Interviewer: One arginine stands out in this site. It sits in a strand of the target, the NUMOD4 motif-containing HNH endonuclease from Enterobacter, with several more arginines around it. Here are the starting sequences, which fix the numbering.
Target: MRVMPINGYEGLYTVSESGVITSLARLTSDGRNIKERVLKPRAVRGYAHVTLCNENGCKQLSVHRIVASHFLGSCAEGEVVNHIDGDKLNNTVSNLEWCTHSDNNIHALTHGLRVPKSGQDHHRFSAPVIATRLSSGEEYTLCGEKEIRGMGFDYATVRNCVAGKRKRHKGFTFRSG
Starting binder, 63 residues: SFIIRMRILIEFDSPISIESMEKLFNYMADLYPEYEEITAKSYKAEGSPDLYILEFNFSKEEQ

The predicted pose of the binder on its target:
Amino acid sequence: MRVMPINGYEGLYTVSESGVITSLARLTSDGRNIKERVLKPRAVRGYAHVTLCNENGCKQLSVHRIVASHFLGSCAEGEVVNHIDGDKLNNTVSNLEWCTHSDNNIHALTHGLRVPKSGQDHHRFSAPVIATRLSSGEEYTLCGEKEIRGMGFDYATVRNCVAGKRKRHKGFTFRSG
Amino acid sequence: SFIIRMRILIEFDSPISIESMEKLFNYMADLYPEYEEITAKSYKAEGSPDLYILEFNFSKEEQ
């Protein structure tokens, strides 16, 4: 299981792929030992949040955004995190995806009523797609059809690349993020 | 829609530890649950050799 330092809080807090936020053991400047402590999240509007503090202050941050930004890569501004199983307290990285507000609203609306394989399956969950430029190895995280088309890619061809049916498209390889 | 804001400043004669700041922040968040966003900044007051500020900023969007 991977554990990462939280950006901006290095040496103070870490995040795991399971969504566990840990305050690290440390020695204070006045010689006191601070013991390692797993943070207990609070529900804020139904989502798990933690308070992270450093020498410059404190912020209340959502656990799912911390997990997604450290393990799923970046998404375009204005993207939200979707809980794939609909459980807003399940912040394991495998349960999270970056998506647009439109895709997230569709998922929330139909999650309890989803009928897999129905001919009326108009609702889609969008996993982020990692596009890797072959010439440079540079990676782009693309959330949903709009961003994929916005890069000039053919959406169906990108899906075929992610599914393993095609190796590359327009000088890129593609994988699920 | 428009943003409603509240600011609270607390003055200290000495630096506040990260641990004390965390406890106070959580207390403030619990005291004003109607606000959607809370942040705190910690800094030394300009022009005062031993004055430290903890500044809370609260905001919420109203329709």
């Amino acid at each position: 299981m991977r554990v990462m330092p939280i950006n901006g809080y290095e040496g103070l807090y870490t995040v795991s792929e399971s969504g566990v936020i840990t305050s690290l053991a440390r020695l204070t400047s006045d010689g006191r030992n601070i013991k390692e402590r797993v943070l207990k999240p609070r529900a804020v509007r139904g989502y798990a949040h933690v308070t992270l503090c450093n020498e410059n202050g404190c912020k209340q941050l959502s656990v799912h955004r911390i997990v997604a930004s450290h393990f799923l890569g970046s998404c375009a501004e204005g993207e939200v995190v979707n809980h794939i199983d609909g459980d807003k307290l399940n912040n394991t990285v495998s349960n999270l995806e970056w998506c647009t507000h439109s895709d997230n609203n569709i998922h929330a609306l139909t999650h309890g009523l989803r009928v897999p394989k129905s001919g009326q399956d108009h609702h889609r969950f969008s996993a982020p797609v990692i596009a890797t430029r072959l010439s440079s190895g540079e990676e782009y995280t693309l959330c949903g059809e709009k961003e994929i088309r916005g890069m000039g890619f053919d959406y169906a061809t990108v899906r075929n690349c992610v599914a393993g049916k095609r190796k590359r498209h327009k000088g890129f390889t593609f994988r699920s993020g | 829609s428009f943003i409603i804001r509240m600011r609270i400043l607390i003055e200290f004669d000495s630096p506040i530890s990260i641990e004390s700041m965390e406890k106070l922040f959580n207390y403030m968040a619990d005291l004003y649950p109607e606000y959607e966003e809370i942040t705190a900044k910690s800094y030394k007051a300009e022009g005062s050799p031993d004055l430290y500020i903890l500044e809370f900023n609260f905001s919420k969007e109203e329709q």
What does a binder meet there?

Designer: The arginine is Arg42 of the target, and the starting binder's Asp30 forms a salt bridge with it. Nearby, the target offers more positive charge at Arg26, Arg37 and Arg45, and a less charged stretch around Thr51, Cys53, Gly57 and Cys58. The binder lays its first helix and second strand across this surface. The structures and binding outcomes I describe are all computed; none is measured.

Interviewer: Take alanine 29 to leucine. Ala29 is on the binder's helix 1 and only grazes the target's Arg42 and Gln60. What's the binding outcome of that substitution?

Designer: An improvement, by prediction, so this variant becomes the current lead. Leu29 now rests against the target's Arg42 and Gln60. The likely reason is that a larger apolar side chain covers more of both, even though a few packing contacts elsewhere are lost.

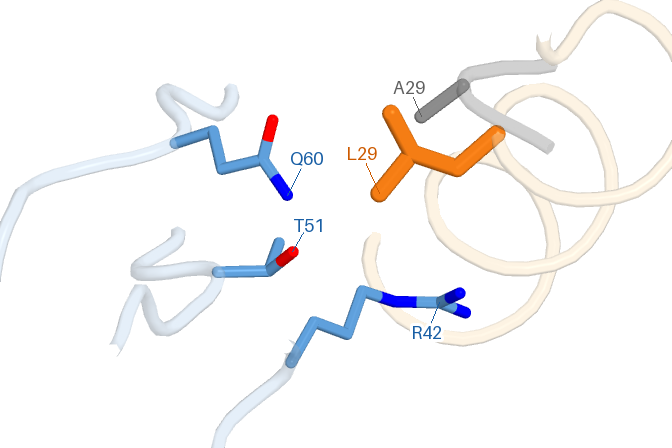
Alanine 29 to leucine, with the old side chain in gray, the new one in orange, and the target's Arg42, Thr51 and Gln60 in blue. In every panel, a dashed line is a polar contact in that particular model; some don't hold up in repeat predictions, and the text doesn't count them.

Interviewer: Next, isoleucine 18 to serine, also on helix 1. Ile18 nestles against the target's Leu12, Cys53, Asn54 and Glu55. If you tried it in the binder, what outcome for binding would you anticipate?

Designer: A decline, and a large one in the predictions; the current lead stays. The model gives no trustworthy placement for Ser18, so I can't describe new contacts. Presumably a small polar side chain can't replace the apolar surface that isoleucine offers here.

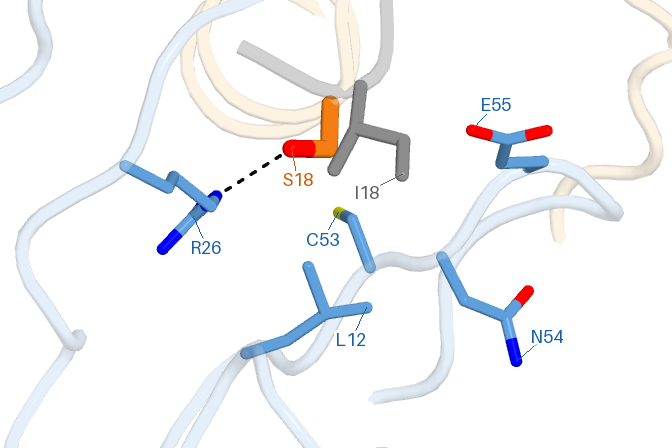
Isoleucine 18 to serine, beside the target's Leu12, Arg26, Cys53, Asn54 and Glu55.

Interviewer: Now two substitutions together: leucine 29 to glutamine and glutamate 36 to aspartate. Leu29 covers the target's Arg42 and Gln60, while Glu36, on strand 2, has a salt bridge with the target's Arg45. How would you describe the impact on binding?

Designer: Negative, most likely, so the lead is unchanged. Gln29 makes only light contact with the target's Arg42, Thr51 and Gln60, and Asp36 hardly reaches Arg45. Aspartate's shorter side chain may explain the lost salt bridge, but the pair doesn't show which substitution costs more.

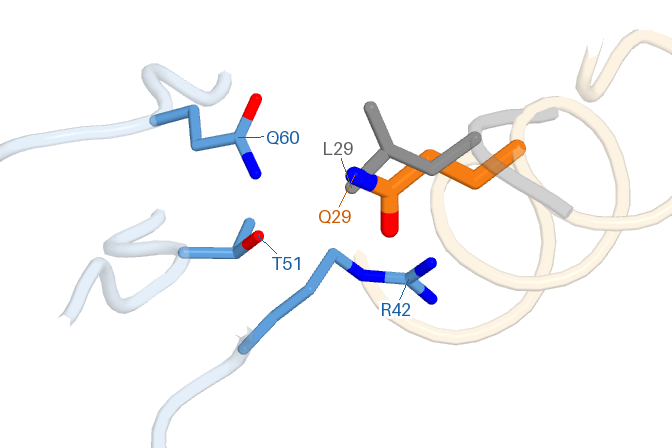
Leucine 29 to glutamine, with the target's Arg42, Thr51 and Gln60.

Interviewer: Glutamate 22 to glutamine, then. On helix 1, Glu22 hydrogen-bonds to the target's Tyr13, forms a salt bridge with its Arg37 and packs on its Cys53. What's the effect on binding to the target?

Designer: Negative, according to the predictions, and the current lead holds. Gln22 keeps Cys53 but loses both Tyr13 and Arg37. Glutamine is neutral, so losing the charge that pairs with the target's arginine is the probable cause.

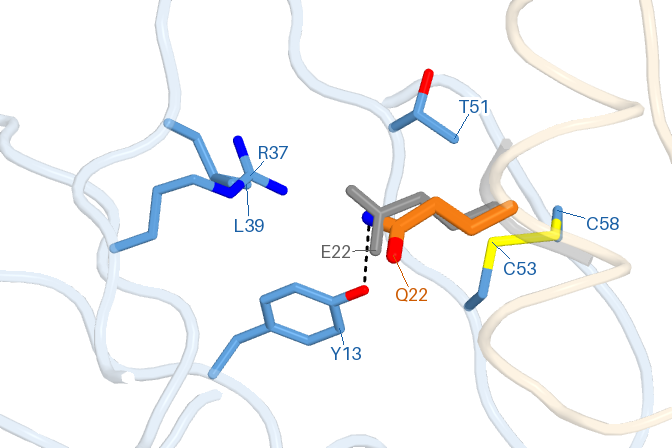
Glutamate 22 to glutamine, near the target's Tyr13, Arg37, Leu39, Thr51, Cys53 and Cys58.

Interviewer: Another pair, both on strand 2: isoleucine 38 to valine and serine 42 to asparagine. Ile38 has no steady contact with the target; Ser42 shares a backbone-to-backbone hydrogen bond with the target's Asn56. Is this variant predicted to bind the target more strongly?

Designer: Yes, it appears to bind more strongly, and it becomes the current lead. Asn42 keeps the backbone pairing, packs on Asn56, and its side chain hydrogen-bonds to the backbone of the target's Glu55. Val38 only brushes Lys59 and Gln60. Asparagine's polar side chain plausibly helps, but the two substitutions were never separated.

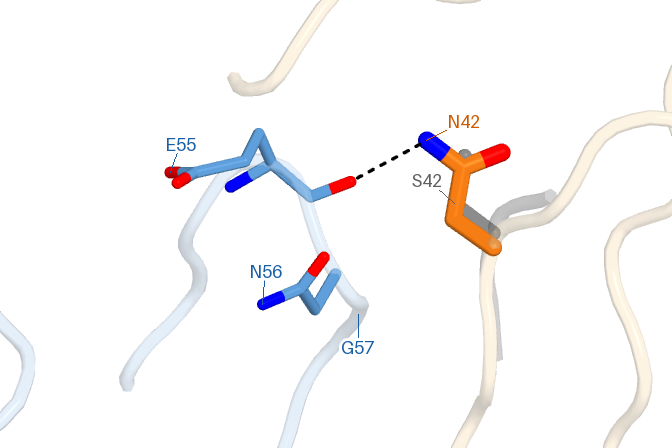
Serine 42 to asparagine, with the target's Glu55, Asn56 and Gly57.

Interviewer: Back on helix 1, glutamate 22 to arginine comes with phenylalanine 25 to isoleucine. Glu22 has its salt bridge with the target's Arg37 and packs on Cys53; Phe25 lies against Thr51, Cys58, Lys59 and Gln60. Does the pair render the binder less effective at binding the target?

Designer: Yes, much less effective, in the predictions, and the lead stays put. Neither new residue is placed reliably, so their contacts remain unknown. One plausible problem is charge: Arg22 would bring a positive group to an arginine-rich surface. How much the loss of the aromatic ring adds can't be told.

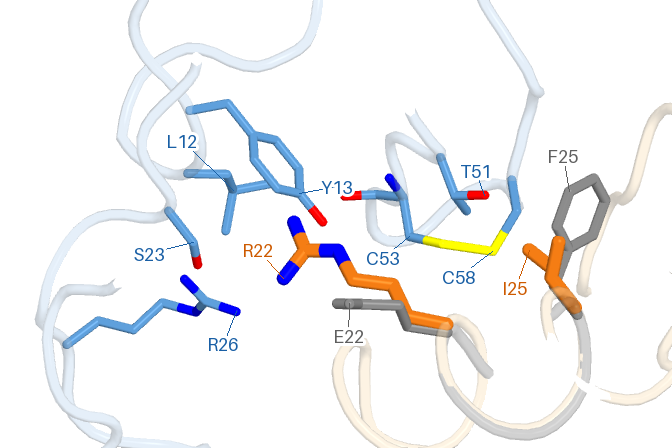
Phenylalanine 25 to isoleucine and glutamate 22 to arginine, laid onto the earlier design's pose, with the target's Leu12, Tyr13, Ser23, Arg26, Thr51, Cys53 and Cys58.

Interviewer: What about phenylalanine 25 to tryptophan on its own? The old ring covers that same stretch of the target, from Thr51 to Gln60. What's the binding outcome?

Designer: A reduction, and a large one as modelled; no change of lead. Trp25 keeps all four packing contacts and even adds a hydrogen bond to the target's Thr51. Meanwhile Asn26 loses its own bond to Thr51, and Leu29 no longer packs on Gln60. The larger ring may crowd its neighbors, but the contacts don't fully account for so big a drop.

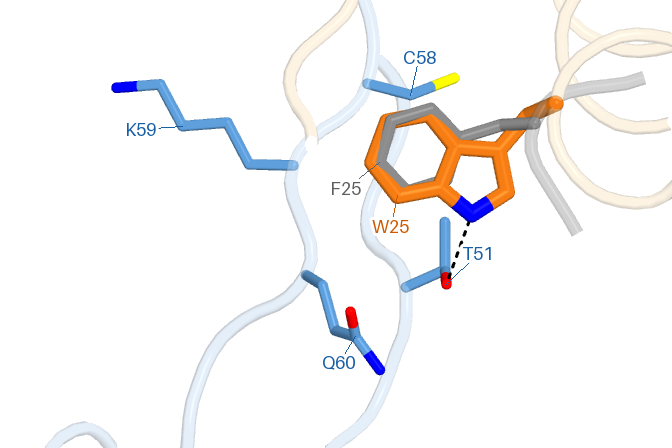
Phenylalanine 25 to tryptophan, against the target's Thr51, Cys58, Lys59 and Gln60.

Interviewer: Two more on helix 1: asparagine 26 to aspartate and aspartate 30 to glutamine. Asn26 hydrogen-bonds to the target's Thr51, and the binder's Asp30 holds the salt bridge with Arg42. If you tried both in the binder, what outcome would you anticipate?

Designer: A decline in predicted binding, leaving the lead as it was. Asp26 merely skims the target's Arg42, and Gln30 has no steady contact. Removing the charge at position 30 ends that salt bridge, a likely contributor, though the pair hides each substitution's share.

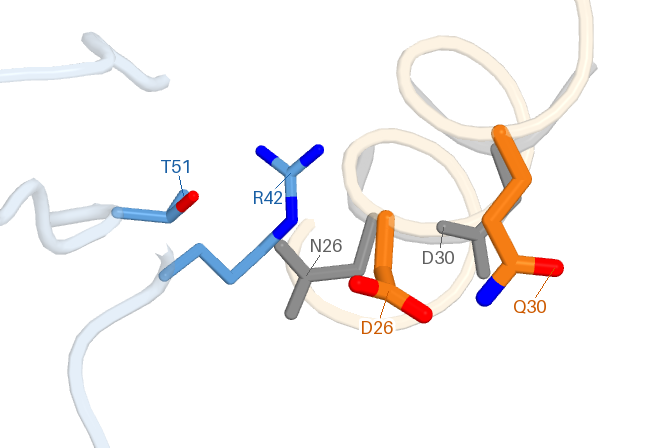
Asparagine 26 to aspartate and aspartate 30 to glutamine, with the target's Arg42 and Thr51.

Interviewer: Serine 17 to threonine sits in the loop just before helix 1, where Ser17 has no steady contact with the target. How would you describe its impact on binding?

Designer: Positive, most likely, and this variant is the new current lead. Thr17 packs on Asp30 of the target, not to be confused with the binder's own Asp30. Threonine's extra methyl group probably supplies that contact, while some packing by Phe25 and Glu36 falls away.

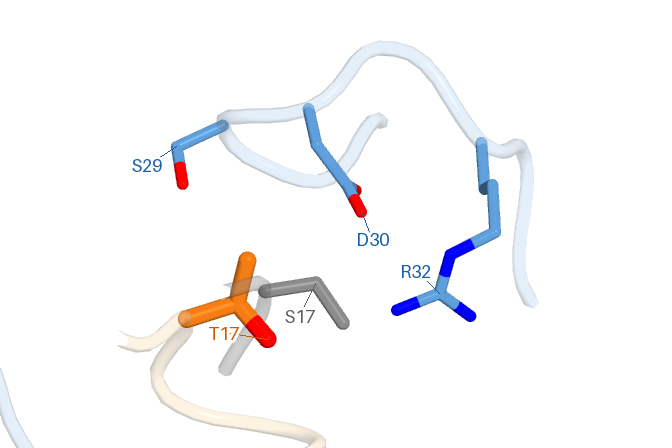
Serine 17 to threonine, with the target's Ser29, Asp30 and Arg32.

Interviewer: Serine 14 to arginine is in a loop too, and Ser14 touches nothing on the target. What's the effect on binding?

Designer: Neutral, by prediction; the lead is kept. Arg14 finds no steady contact either, so its added charge apparently has nothing to act on.

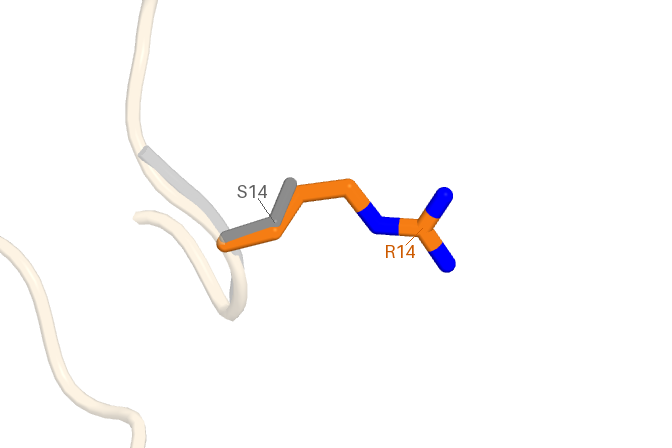
Serine 14 to arginine, with the old binder laid onto the new pose and no target residue close enough to be drawn.

Interviewer: Threonine 39 to serine, on strand 2, comes with glutamate 46 to proline, in a loop. Thr39 lightly touches the target's Cys58, and Glu46 touches nothing there. Is this variant predicted to bind more strongly?

Designer: No, it appears comparable, so the current lead remains. Ser39 has only light contact with the target's Cys58 and Lys59, and Pro46 has none. With so little contact before or after, a flat result is unsurprising.

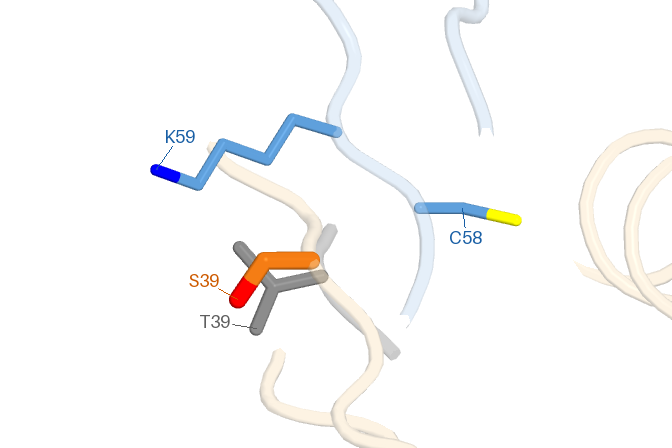
Threonine 39 to serine, with the target's Cys58 and Lys59.

Interviewer: Methionine 21 to isoleucine, with asparagine 26 to aspartate. On helix 1, Met21 packs on the target's Gly57 and Cys58. Asn26 hydrogen-bonds to Thr51, and its backbone does so to Arg42. Does this render the binder less effective?

Designer: Yes, far less effective, as predicted, and the lead doesn't move. Ile21 barely meets the target's Cys58, and Asp26 only skims Arg42 and Thr51. Thr17 and Ile18 lose contacts as well. Isoleucine's shorter reach may be part of it, but the two substitutions are entangled.

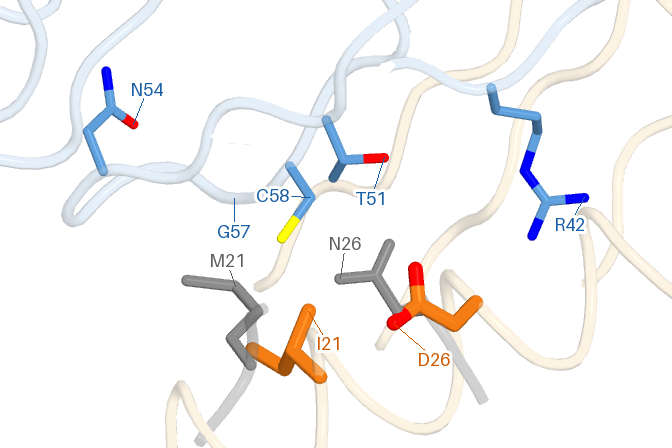
Methionine 21 to isoleucine and asparagine 26 to aspartate, with the target's Arg42, Thr51, Asn54, Gly57 and Cys58.

Interviewer: Isoleucine 4 to valine and leucine 54 to phenylalanine lie on strands 1 and 3, and neither old residue has steady contact with the target. What's the binding outcome?

Designer: No meaningful shift in the predictions, so the lead carries on. Val4 still touches nothing, while Phe54 now packs on the target's Cys58. The contacts don't explain why that addition brings no visible gain.

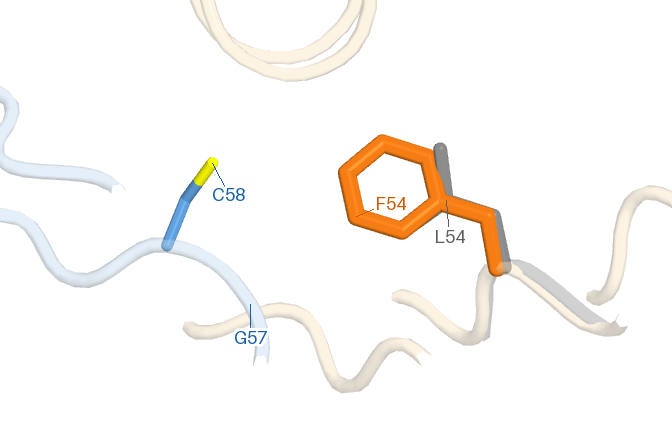
Leucine 54 to phenylalanine, with the target's Gly57 and Cys58.

Interviewer: Methionine 21 to isoleucine again, this time with asparagine 26 to glutamate. The old contacts are the same: Met21 on the target's Gly57 and Cys58, Asn26 with Thr51 and Arg42. What would you anticipate?

Designer: A decline, again a large one by prediction, and the lead stands. Glu26 gains a salt bridge with the target's Arg42 and keeps a hydrogen bond to Thr51, yet that doesn't rescue binding in the model. Ile21 again just grazes Cys58. That points suspicion at the smaller contact from isoleucine, without proving it.

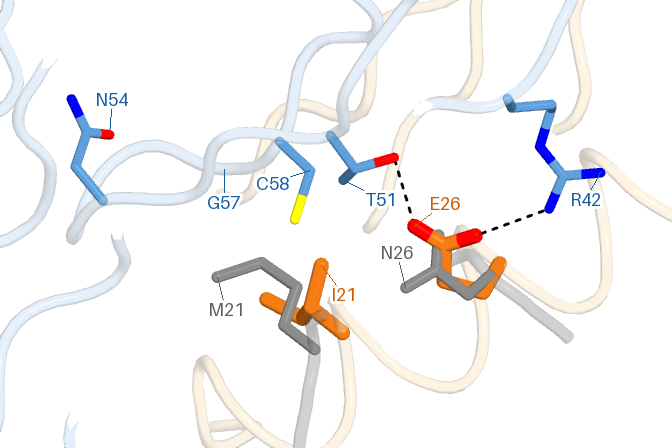
Asparagine 26 to glutamate and methionine 21 to isoleucine, with the target's Arg42, Thr51, Asn54, Gly57 and Cys58.

Interviewer: Now threonine 17 to alanine with isoleucine 18 to arginine. Thr17 packs on the target's Asp30, and Ile18 on its Leu12, Cys53, Asn54 and Glu55. How would you describe the impact?

Designer: Strongly negative, most likely; the current lead survives. Ala17 loses its contact. Arg18 still packs on Leu12, Cys53 and Asn54, and adds hydrogen bonds to the target's Tyr13 and to the backbone of Cys53. But it also sits near the target's Arg26, and that like charge is a reasonable suspect.

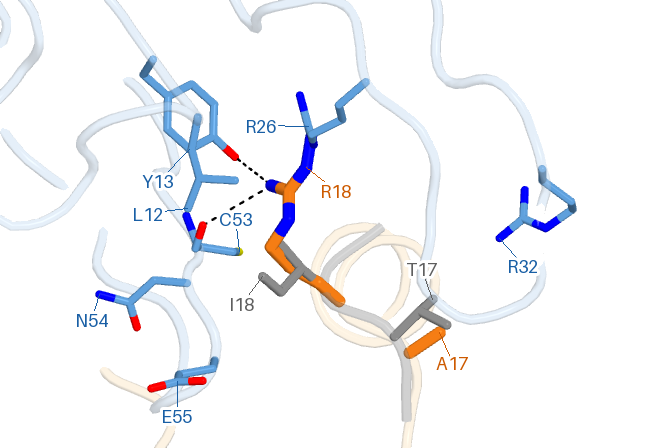
Isoleucine 18 to arginine and threonine 17 to alanine, with the target's Leu12, Tyr13, Arg26, Arg32, Cys53, Asn54 and Glu55.

Interviewer: Leucine 51 to isoleucine is in a loop with no steady target contact. What's its effect?

Designer: Neutral, as modelled, with no change of lead. Ile51 makes no contact either, and the two side chains are alike in size and apolar character.

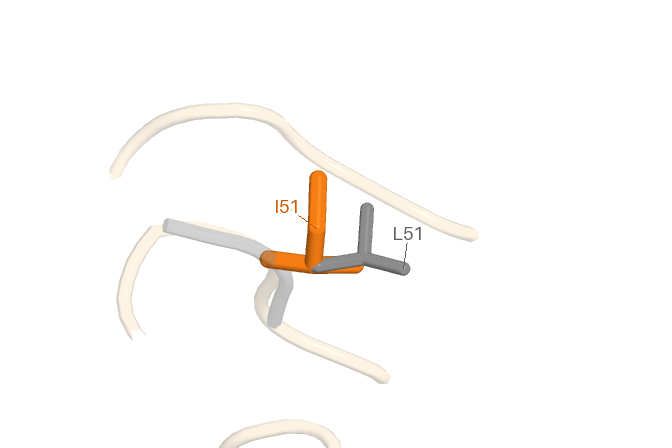
Leucine 51 to isoleucine, with no target residue close enough to be drawn.

Interviewer: And its neighbor, aspartate 50 to glutamate? Asp50 is also clear of the target. Is that variant predicted to bind more strongly?

Designer: No, it appears comparable, and the lead is retained. Glu50 keeps the negative charge and likewise stays out of contact.

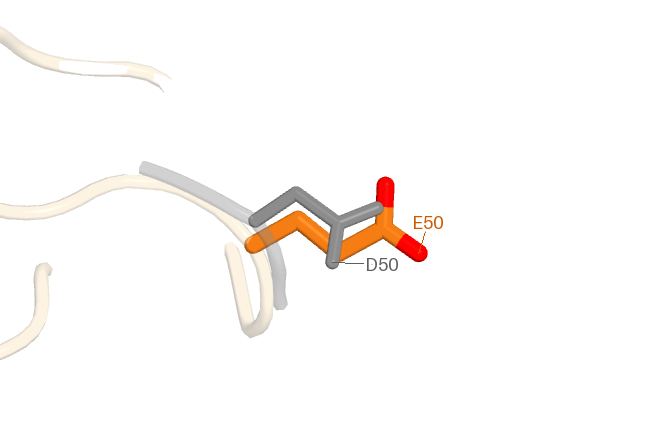
Aspartate 50 to glutamate, with no target residue close enough to be drawn.

Interviewer: Isoleucine 10 to leucine, on strand 1, also starts without a steady target contact. Does it render the binder less effective?

Designer: No; equally effective, by prediction, so the lead persists. Leu10 doesn't touch the target, and the swap leaves an apolar side chain of similar size.

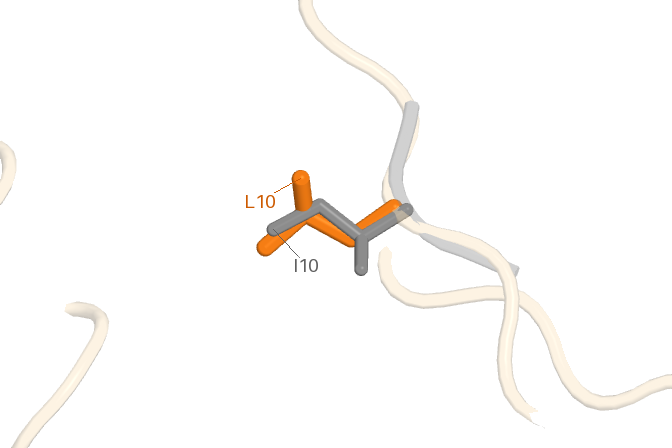
Isoleucine 10 to leucine, with no target residue close enough to be drawn.

Interviewer: Methionine 21 to leucine, paired with glutamate 36 to methionine. Met21 packs on the target's Gly57 and Cys58, and Glu36 has its salt bridge with Arg45. What's the binding outcome?

Designer: A reduction, and a large one in the predictions; the lead is not replaced. Leu21 still packs on Gly57 and Cys58. Met36 packs on Arg45 but, being uncharged, can't keep the salt bridge. That loss may matter, though the shares can't be split.

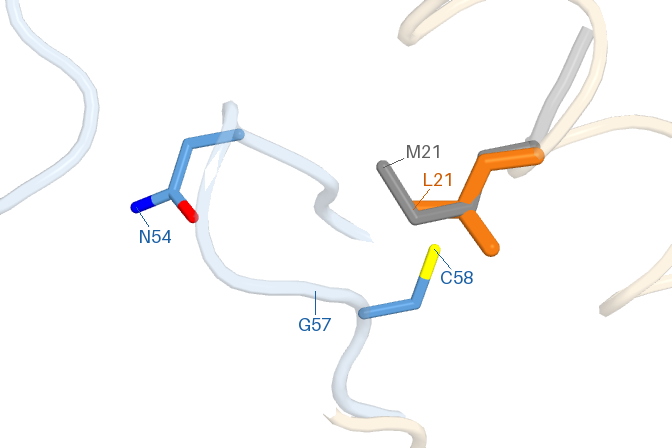
Methionine 21 to leucine, with the target's Asn54, Gly57 and Cys58.

Interviewer: So which design finishes on top?

Designer: The one carrying Thr17, Leu29, Val38 and Asn42, which is predicted to bind far better than the start.
Final binder: SFIIRMRILIEFDSPITIESMEKLFNYMLDLYPEYEEVTAKNYKAEGSPDLYILEFNFSKEEQ

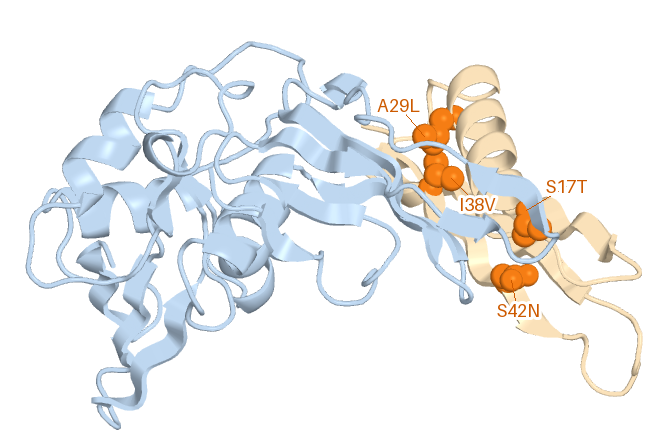
The whole final complex, with the target in pale blue, the binder in pale orange, and the side chains that differ from the start as orange spheres.

Interviewer: What does this target want from a binder?

Designer: The predictions favor an apolar helix face ringed by negative charge. Ile18 should stay apolar: serine alone is predicted to be very costly, and arginine fares badly too, though alongside a change at position 17. Phe25 looks finely matched, since tryptophan alone does poorly and isoleucine fails in a pair. At position 29, leucine beats alanine.

Interviewer: And the charges?

Designer: Keep Glu22 for the target's Arg37; merely neutralizing it weakens predicted binding. The binder's Asp30 and Glu36 pair with Arg42 and Arg45, and variants that change them do worse, but always with a second substitution. Avoid adding positive charge facing those arginines.

Interviewer: Where does doubt remain?

Designer: At Met21 and Asn26. Every variant altering either one loses ground, but none changes it alone, so keeping both is the cautious choice. Threonine at 17 helps by itself, while Asn42 earns its place only jointly with Val38. Positions away from the target, such as 10, 14, 50 and 51, show little effect on predicted binding, so effort is better spent on the contacting face.